# Mutating an antibody against a type II secretion system chaperone protein

The target, a type II secretion system chaperone protein: MTQIYDASPKELAAMAQRYLRDGILSRATYCYERLMYLGCLRRTGYLRLALVYTKQGKDNAAERVLNRYRAIYKY

The starting antibody Fv, with each chain numbered sequentially: VH: QVQLQESGPGLVAPSQSLSITCTVSGFSLTSYAVNWVRQPPGKGLEWLGMIFSDGNTFYNSALKSRLSISKDNSKSQVFLKMNSLHTDDTARYYCARKERGIMGYWGQGTTVTVSS VL: DIVLTQSPASLSASVGETVTITCRASGNIDDVLAWYQQKQGKSPQLLVYYASRLKDGVPSRFSGSGSGTQYSLKINSLQPDDFGSYYCQHGYYLTSTFGGGTKLEIK

Structure prediction before any mutation:
């Protein structure tokens, strides 16, 4: 638990992938949202955050992230 | 009870425009995205596009230049417009609600025939 | 756009047999793959989502598997009610694509 709150951007990215793989969606959400807040969320990270929201039934949040992805990468 | 119902013109001439209305009930268009899918007779499913709950639209790249999706949240209606029709656009047209990354609720579809 | 290549295009099998339908994606889709069944004259119905999650009410003789770019739908002990067309689908992101479909005919 303390590791997640003290994690660097590289650590957060690795943890997000593991939490998503293991189905621990609330922790995966925290990692991806933290990366986004820090300006460290990369292209695939936006799509994976949208996936994490979708799996939680948070469809409107997934839409907002996908809109941001579209704007950044001119999709 | 979630329901979607398509209503279209039936028969349309080539080079004209197609307009189809999807009327929904049992949910709000401000909460869910809606997809459009078509199926030519005897053929597979082809995704046309979708409209997000906030009104942003996304389209099949092969058809994007001819498609327009819009909606009226207060009337619970989603609209599909397709320009410059060809006979190859003859198909059954469906609307479907997107939820959790899937199309769990489909309308019955409406058949559009493009013929002179 | 991700292209889904579905095989076989058609398949005949007897009641009681086990069949497998495959879906190959042109790139990694992170298990974001659904399977739909469509009976003649009806709208498609969801069977499987997230590659392997069975929709509630779908018989357990249906199962989905795969990861990365290779995915399968398996139907054990075919029943007469299983005939129809099957489609894989990806595109929970910004766009969606369907596989070409598999027509399953029961002998």
């Amino acid at each position: 638990m303390t590791q997640i709150y003290d994690a660097s951007p590289k650590e957060l990215a690795a943890m997000a992938q593991r939490y998503l793989r293991d189905g621990i969606l609330s922790r995966a959400t925290y990692c991806y949202e933290r990366l986004m807040y820090l300006g460290c969320l990369r292209r695939t990270g936006y799509l994976r955050l949208a996936l994490v929201y979708t799996k939680q039934g948070k469809d409107n949040a997934a839409e907002r992230v996908l809109n941001r992805y579209r704007a950044i990468y001119k999709y | 009870q979630v329901q979607l119902q398509e209503s279209g013109p039936g028969l349309v001439a080539p080079s004209q425009s197609l307009s189809i209305t999807c009327t929904v009930s049992g949910f709000s268009l401000t909460s869910y995205a809606v997809n459009w899918v078509r199926q030519p007779p005897g053929k597979g499913l082809e995704w046309l596009g979708m409209i997000f709950s906030d009104g942003n639209t996304f389209y099949n790249s092969a058809l994007k230049s001819r498609l327009s999706i819009s909606k009226d949240n207060s009337k619970s209606q989603v609209f599909l417009k397709m320009n410059s029709l060809h006979t190859d656009d003859t198909a059954r047209y469906y609307c479907a609600r997107k939820e959790r990354g899937i199309m769990g609720y489909w309308g019955q579809g409406t058949t559009v025939t493009v013929s002179s | 756009d991700i292209v889904l290549t579905q095989s076989p295009a058609s398949l005949s099998a007897s009641v009681g047999e086990t069949v497998t339908i495959t879906c190959r994606a042109s790139g990694n889709i992170d298990d974001v793959l659904a399977w739909y069944q469509q009976k003649q004259g009806k709208s498609p119905q969801l069977l499987v989502y997230y590659a392997s999650r069975l929709k509630d009410g779908v018989p357990s003789r249906f199962s989905g598997s795969g990861s990365g770019t290779q995915y399968s739908l398996k139907i054990n002990s075919l029943q007469p009610d299983d005939f129809g067309s099957y489609y894989c689908q990806h595109g929970y992101y910004l766009t969606s694509t369907f596989g070409g479909g598999t027509k399953l005919e029961i002998k």

Every structure and change in binding described here is predicted, not measured.

## Heavy-chain CDR-H2 and the CDR3 loops

Round 1 puts phenylalanine in place of heavy-chain Asp54 and tyrosine in place of heavy-chain Phe58. My read of the prediction: probably a large loss in affinity, so the starting design remains the running best. Originally, Asp54 hydrogen-bonds to target Asn67 near the like-charged target Glu63, while Phe58 rests against target Arg70. The variant cannot be placed reliably on the target, so its contacts offer no explanation.

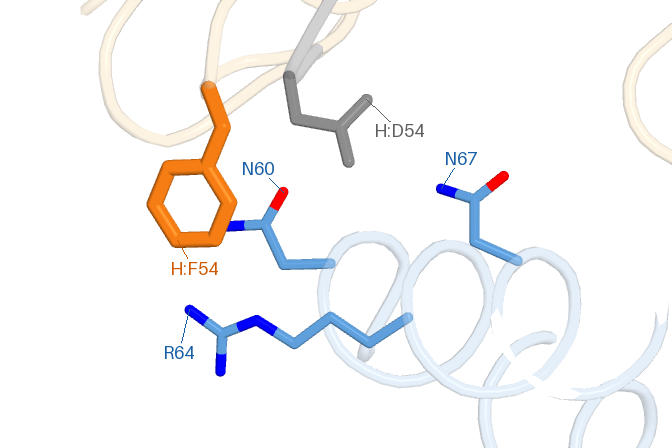
Phenylalanine (orange) in place of heavy-chain Asp54 (gray), with target Asn60, Arg64 and Asn67 (blue). Throughout, dashed lines are the polar contacts of just the one model drawn; some don't hold up in repeat predictions, and the text doesn't count them.

Round 2's variant, with aspartate in place of heavy-chain Glu99 and methionine in place of light-chain Tyr93, is one to drop: it is predicted to bind far worse. Beforehand, Glu99 only grazes target Asp59, whereas Tyr93 lies against target Leu47. No trustworthy arrangement emerges for the mutated complex, and this round alone cannot assign blame.

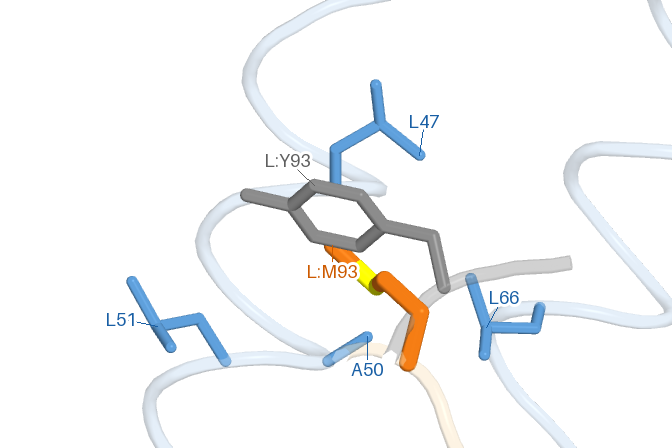
Methionine in place of light-chain Tyr93, with target Leu47, Leu51 and Leu66.

Round 3 tries leucine in place of heavy-chain Asp54. Put simply, the binder is predicted to stick more tightly, and it becomes the running best. Leucine gives up the hydrogen bond to target Asn67 but nestles against target Asn60, Glu63 and Arg64. That glutamate gains hydrogen bonds from the backbone of heavy-chain Leu54, Gly55 and Asn56, and from the Asn56 side chain. Some contacts go, including the hydrogen bonds from the heavy-chain Ser53 side chain to target Glu63 and the heavy-chain Arg100 backbone to target Asp59. Plausibly, leucine removes charge repulsion while fitting well enough for the loop to settle around the glutamate.

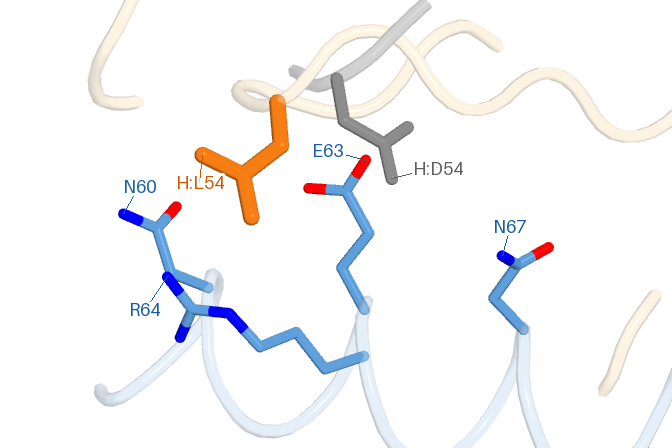
Leucine in place of heavy-chain Asp54, with target Asn60, Glu63, Arg64 and Asn67.

In round 4 it is aspartate in place of heavy-chain Glu99 that is evaluated, and the variant is predicted to bind about as tightly as the running best, which stays. Neither side chain keeps a lasting contact with the target. This casts suspicion on the methionine in round 2, although the background has since changed.

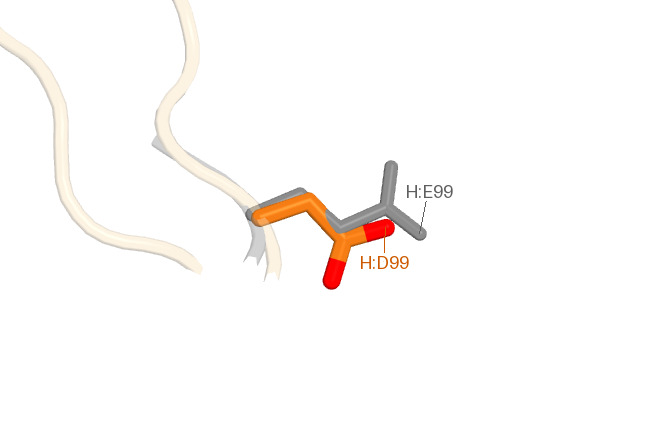
Aspartate in place of heavy-chain Glu99, with no target residue near enough to show.

## Around target Leu47, Leu51 and Asp59

In round 5, tyrosine in place of heavy-chain Gly101 is predicted to reduce affinity compared with the running best, and is set aside. Glycine just brushes target Thr54, while tyrosine presses against target Leu51 and Thr54. Heavy-chain Arg100 shifts from target Gly57 to Thr54, and light-chain Asp30 loses its packing against target Arg48. The ring may cost more by disturbing the interface than it earns in new contact.

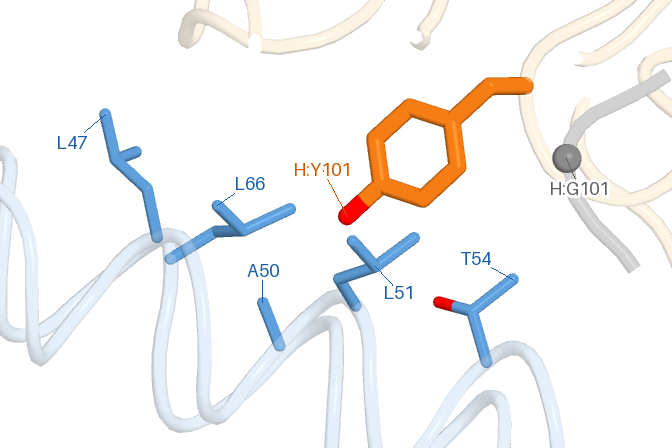
Tyrosine in place of heavy-chain Gly101, with target Leu47, Leu51 and Thr54.

Round 6 evaluates phenylalanine in place of light-chain Tyr93, which hurts predicted binding, so tyrosine stays. Only a hydroxyl is removed, yet the ring that sat against target Leu47 now hardly reaches it. Heavy-chain Phe58 also loses contact with target Leu66, and heavy-chain Arg100 with target Gly57. The hydroxyl may help position the ring, although it has no modelled hydrogen bond to the target.

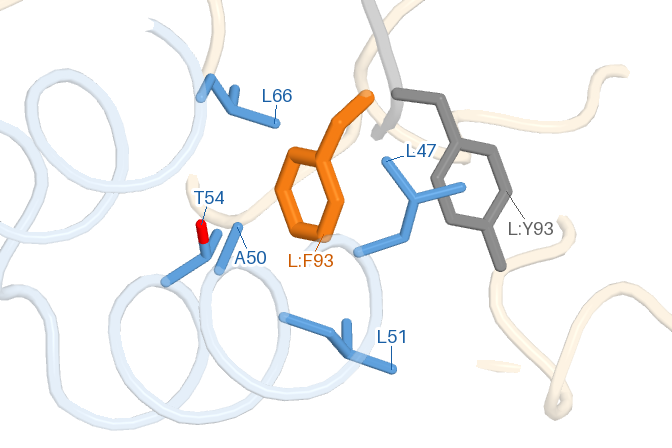
Phenylalanine in place of light-chain Tyr93, with target Leu47, Leu51 and Leu66.

Round 7 combines proline in place of heavy-chain Ala33 with tyrosine in place of heavy-chain Phe52. My read: probably no real difference in predicted affinity, and neither is carried forward. Proline reaches target Asp59, where alanine has no stable contact, and tyrosine covers target Glu63 and Leu66 just as phenylalanine does. Meanwhile, heavy-chain Ser53 loses its hydrogen bond to target Asn60.

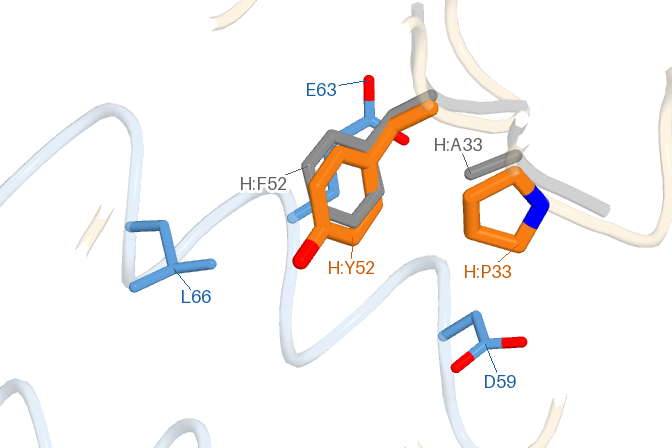
Tyrosine in place of heavy-chain Phe52 and proline in place of heavy-chain Ala33, with target Asp59, Glu63 and Leu66.

Round 8's variant, with asparagine in place of heavy-chain Gly101 and tryptophan in place of light-chain Tyr93, is dropped: its predicted binding is far worse. Both mutations add bulk, one near target Thr54 and the other at target Leu47. Crowding is conceivable, but the modelled complex is too uncertain to reveal new contacts or implicate either mutation.

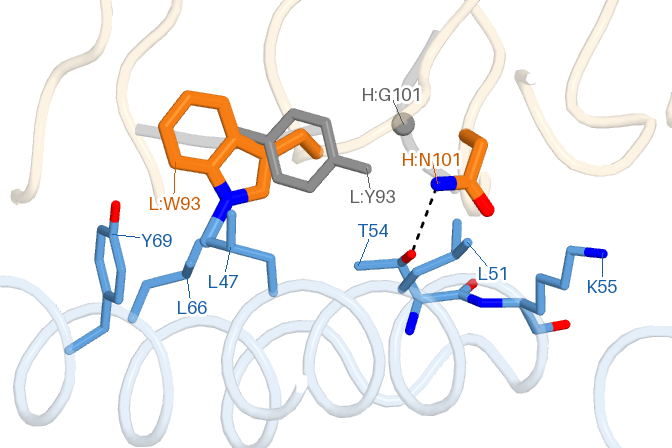
Tryptophan in place of light-chain Tyr93 and asparagine in place of heavy-chain Gly101, with target Leu47, Leu51 and Thr54.

Round 9 isolates proline in place of heavy-chain Ala33. Simply put, the binder is expected to stick much as before, and the running best stands. Proline again meets target Asp59, and heavy-chain Ser53 again lets go of target Asn60. Proline alone therefore produces this exchange, whose gain and loss seem to cancel.

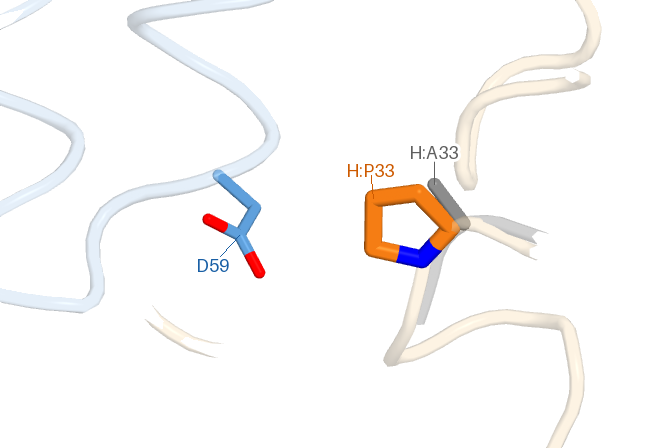
Proline in place of heavy-chain Ala33, with target Asp59.

## Heavy-chain CDR-H1 and CDR-H2, and light-chain CDR-L2

In round 10 it is isoleucine in place of heavy-chain Asn56, with leucine in place of heavy-chain Phe58, that is evaluated. The result is predicted to bind far more loosely than the running best and is discarded. Isoleucine keeps the backbone hydrogen bond to target Glu63, but its hydrocarbon side chain cannot reproduce asparagine's hydrogen bonds to target Glu63 and Asn67. Leucine still meets target Arg70 but, unlike phenylalanine, misses target Leu66. Either loss could matter.

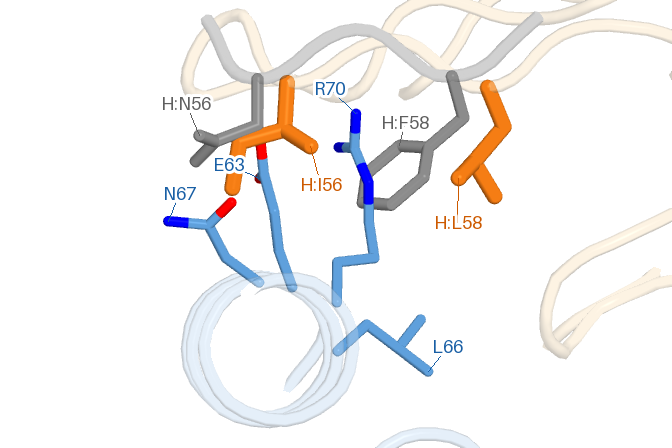
Isoleucine in place of heavy-chain Asn56 and leucine in place of heavy-chain Phe58, with target Glu63, Leu66, Asn67 and Arg70.

In round 11, glycine in place of heavy-chain Ser31 is predicted to roughly preserve the affinity of the running best, and is not adopted. Both residues only skim target Asp59, so the serine side chain probably contributes little.

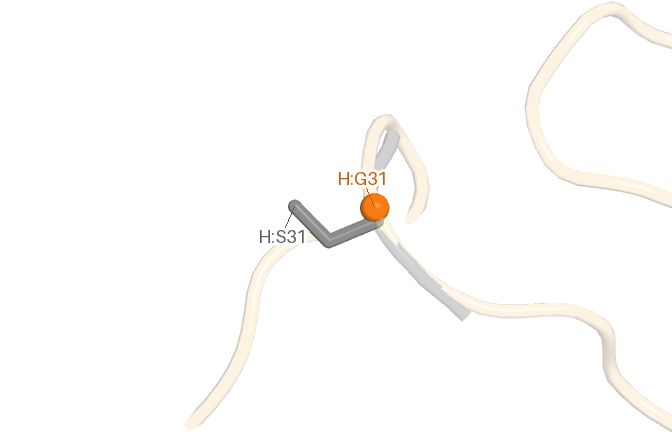
Glycine in place of heavy-chain Ser31, with no target residue near enough to show.

Round 12 evaluates phenylalanine in place of heavy-chain Ser31 and methionine in place of light-chain Tyr50, which together badly hurt predicted binding and are rejected. Phenylalanine, like serine, scarcely meets target Asp59, and methionine, like tyrosine, lies against target Lys55. Light-chain Asp30 loses its packing against target Arg48, but these contacts do not explain so large a fall.

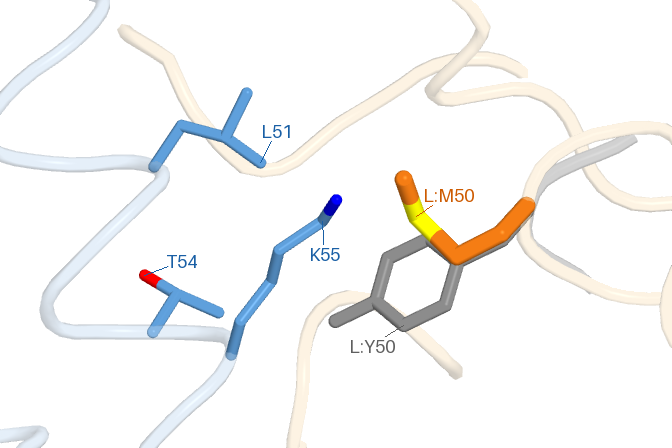
Methionine in place of light-chain Tyr50, with target Leu51, Thr54 and Lys55.

Round 13 puts aspartate in place of light-chain Tyr50. My read of this prediction: probably a loss in affinity, so tyrosine remains. Aspartate forms a salt bridge with target Lys55 where the ring previously lay, and light-chain Asp30 again loses packing against target Arg48. Charged groups must shed water to pair, and this bridge may be worth less than an aromatic face against lysine's long carbon chain.

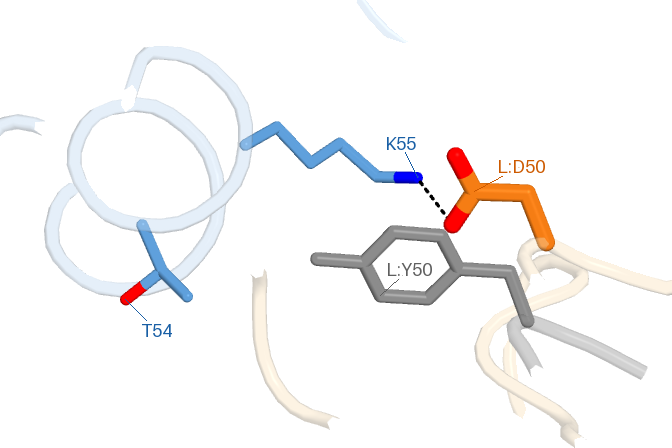
Aspartate in place of light-chain Tyr50, with target Thr54 and Lys55.

Round 14's variant, with tyrosine in place of heavy-chain Phe52 and serine in place of heavy-chain Asn56, is a keeper: it is predicted to bind better and becomes the running best. Tyrosine retains the ring's contacts with target Glu63 and Leu66. Serine preserves the hydrogen bonds to target Glu63 and Asn67 without pressing against the latter. A smaller polar residue may fit this helix more comfortably, but neither mutation is tested alone, so the credit belongs to the pair.

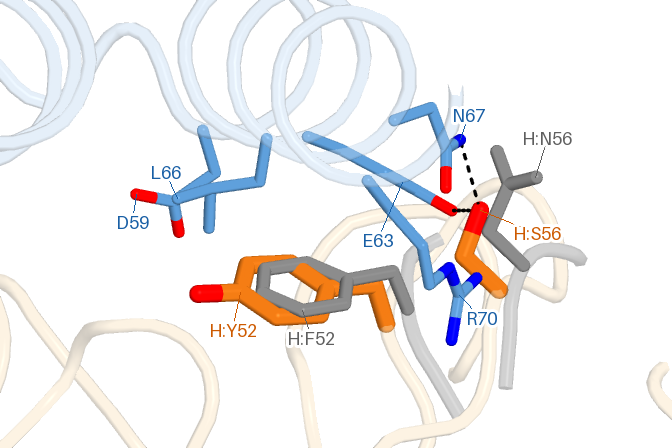
Serine in place of heavy-chain Asn56 and tyrosine in place of heavy-chain Phe52, with target Glu63, Leu66 and Asn67.

Round 15 combines proline in place of heavy-chain Ala33 with aspartate in place of heavy-chain Glu99. Put simply, the binder is predicted to stick more tightly, and both join the running best. Proline adds its contact with target Asp59, while position 99 still has no consistent partner. Heavy-chain Ser53 trades its hydrogen bond to target Asn60 for a backbone one to target Glu63, and heavy-chain Arg100 loses its bond to the backbone of target Lys55.

Light-chain Asp30 loses packing against target Arg48 here too, so that loss alone is a poor explanation for earlier setbacks. Each mutation is about neutral by itself in rounds 4 and 9, suggesting that the gain depends on their pairing or on round 14's mutations. The contacts do not settle which.

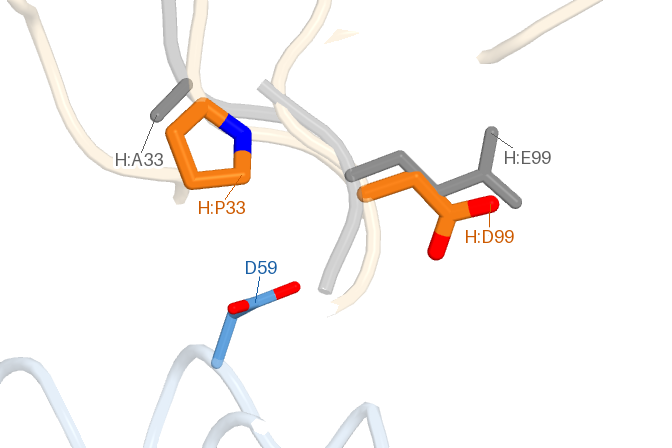
Proline in place of heavy-chain Ala33 and aspartate in place of heavy-chain Glu99, with target Asp59.

## The light chain at target Lys55

In round 16 it is arginine in place of light-chain Tyr50 that is evaluated, and the prediction is a far looser binder than the running best, which is retained. Tyrosine leans on target Lys55, whereas arginine finds no stable contact with the target. Repulsion between the positive charges may compound the loss of the ring.

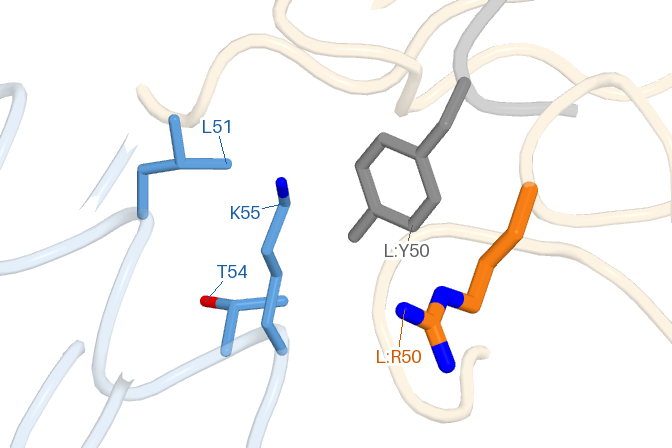
Arginine in place of light-chain Tyr50, with target Leu51, Thr54 and Lys55.

In round 17, leucine in place of light-chain Tyr50 is predicted to reduce affinity sharply compared with the running best, and is not kept. Leucine makes only glancing contact with target Lys55, and heavy-chain Ser53 loses its backbone hydrogen bond to target Glu63. Hydrophobicity alone seems insufficient here: every variant lacking this tyrosine fares worse, which suggests that its broad, flat ring matters.

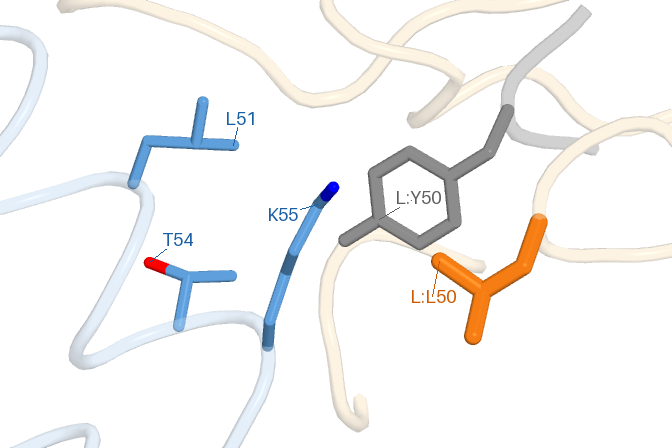
Leucine in place of light-chain Tyr50, with target Leu51, Thr54 and Lys55.

## The whole interface

The overall best design comes from round 15. Its heavy chain carries Pro33, Tyr52, Leu54, Ser56 and Asp99, and its light chain is unchanged. It is predicted to bind far better than the starting design, through a confidently modelled interface.

Its sequence: VH: QVQLQESGPGLVAPSQSLSITCTVSGFSLTSYPVNWVRQPPGKGLEWLGMIYSLGSTFYNSALKSRLSISKDNSKSQVFLKMNSLHTDDTARYYCARKDRGIMGYWGQGTTVTVSS VL: DIVLTQSPASLSASVGETVTITCRASGNIDDVLAWYQQKQGKSPQLLVYYASRLKDGVPSRFSGSGSGTQYSLKINSLQPDDFGSYYCQHGYYLTSTFGGGTKLEIK

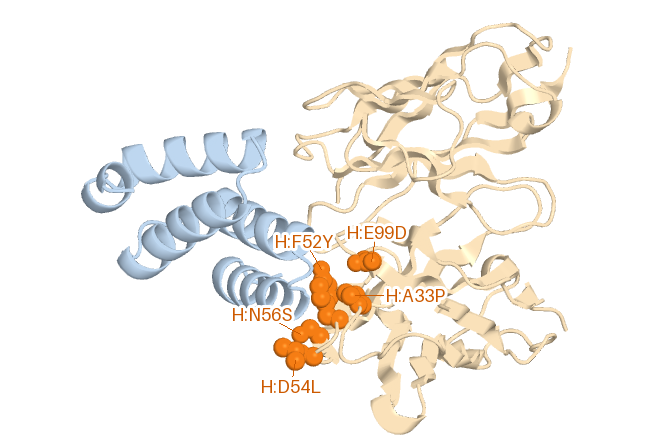
The whole final complex, with the target pale blue, the binder pale orange and the side chains that differ from the start as orange spheres.

The predictions favor a heavy-chain CDR-H2 that surrounds target Glu63 with hydrogen bonds and close packing. That means an aromatic ring at heavy-chain position 52, an uncharged leucine at 54 and a small polar residue at 56 that also bonds to target Asn67, with heavy-chain Phe58 retained against target Leu66 and Arg70. Heavy-chain Pro33 and Asp99 are favored together in that setting.

On the light chain, the predictions favor keeping Tyr50 against target Lys55 and Tyr93 against target Leu47. Light-chain Asp30 supplies a salt bridge to target Arg48, and light-chain Val32, Tyr92 and Leu94 cover largely hydrophobic target surface, although no round varies these residues.

The predictions argue against a negative charge beside target Glu63, added bulk at heavy-chain Gly101, and replacing heavy-chain positions 56 and 58 together with aliphatic side chains. They also disfavor giving up light-chain Tyr93, even for phenylalanine, or light-chain Tyr50, even for a salt bridge.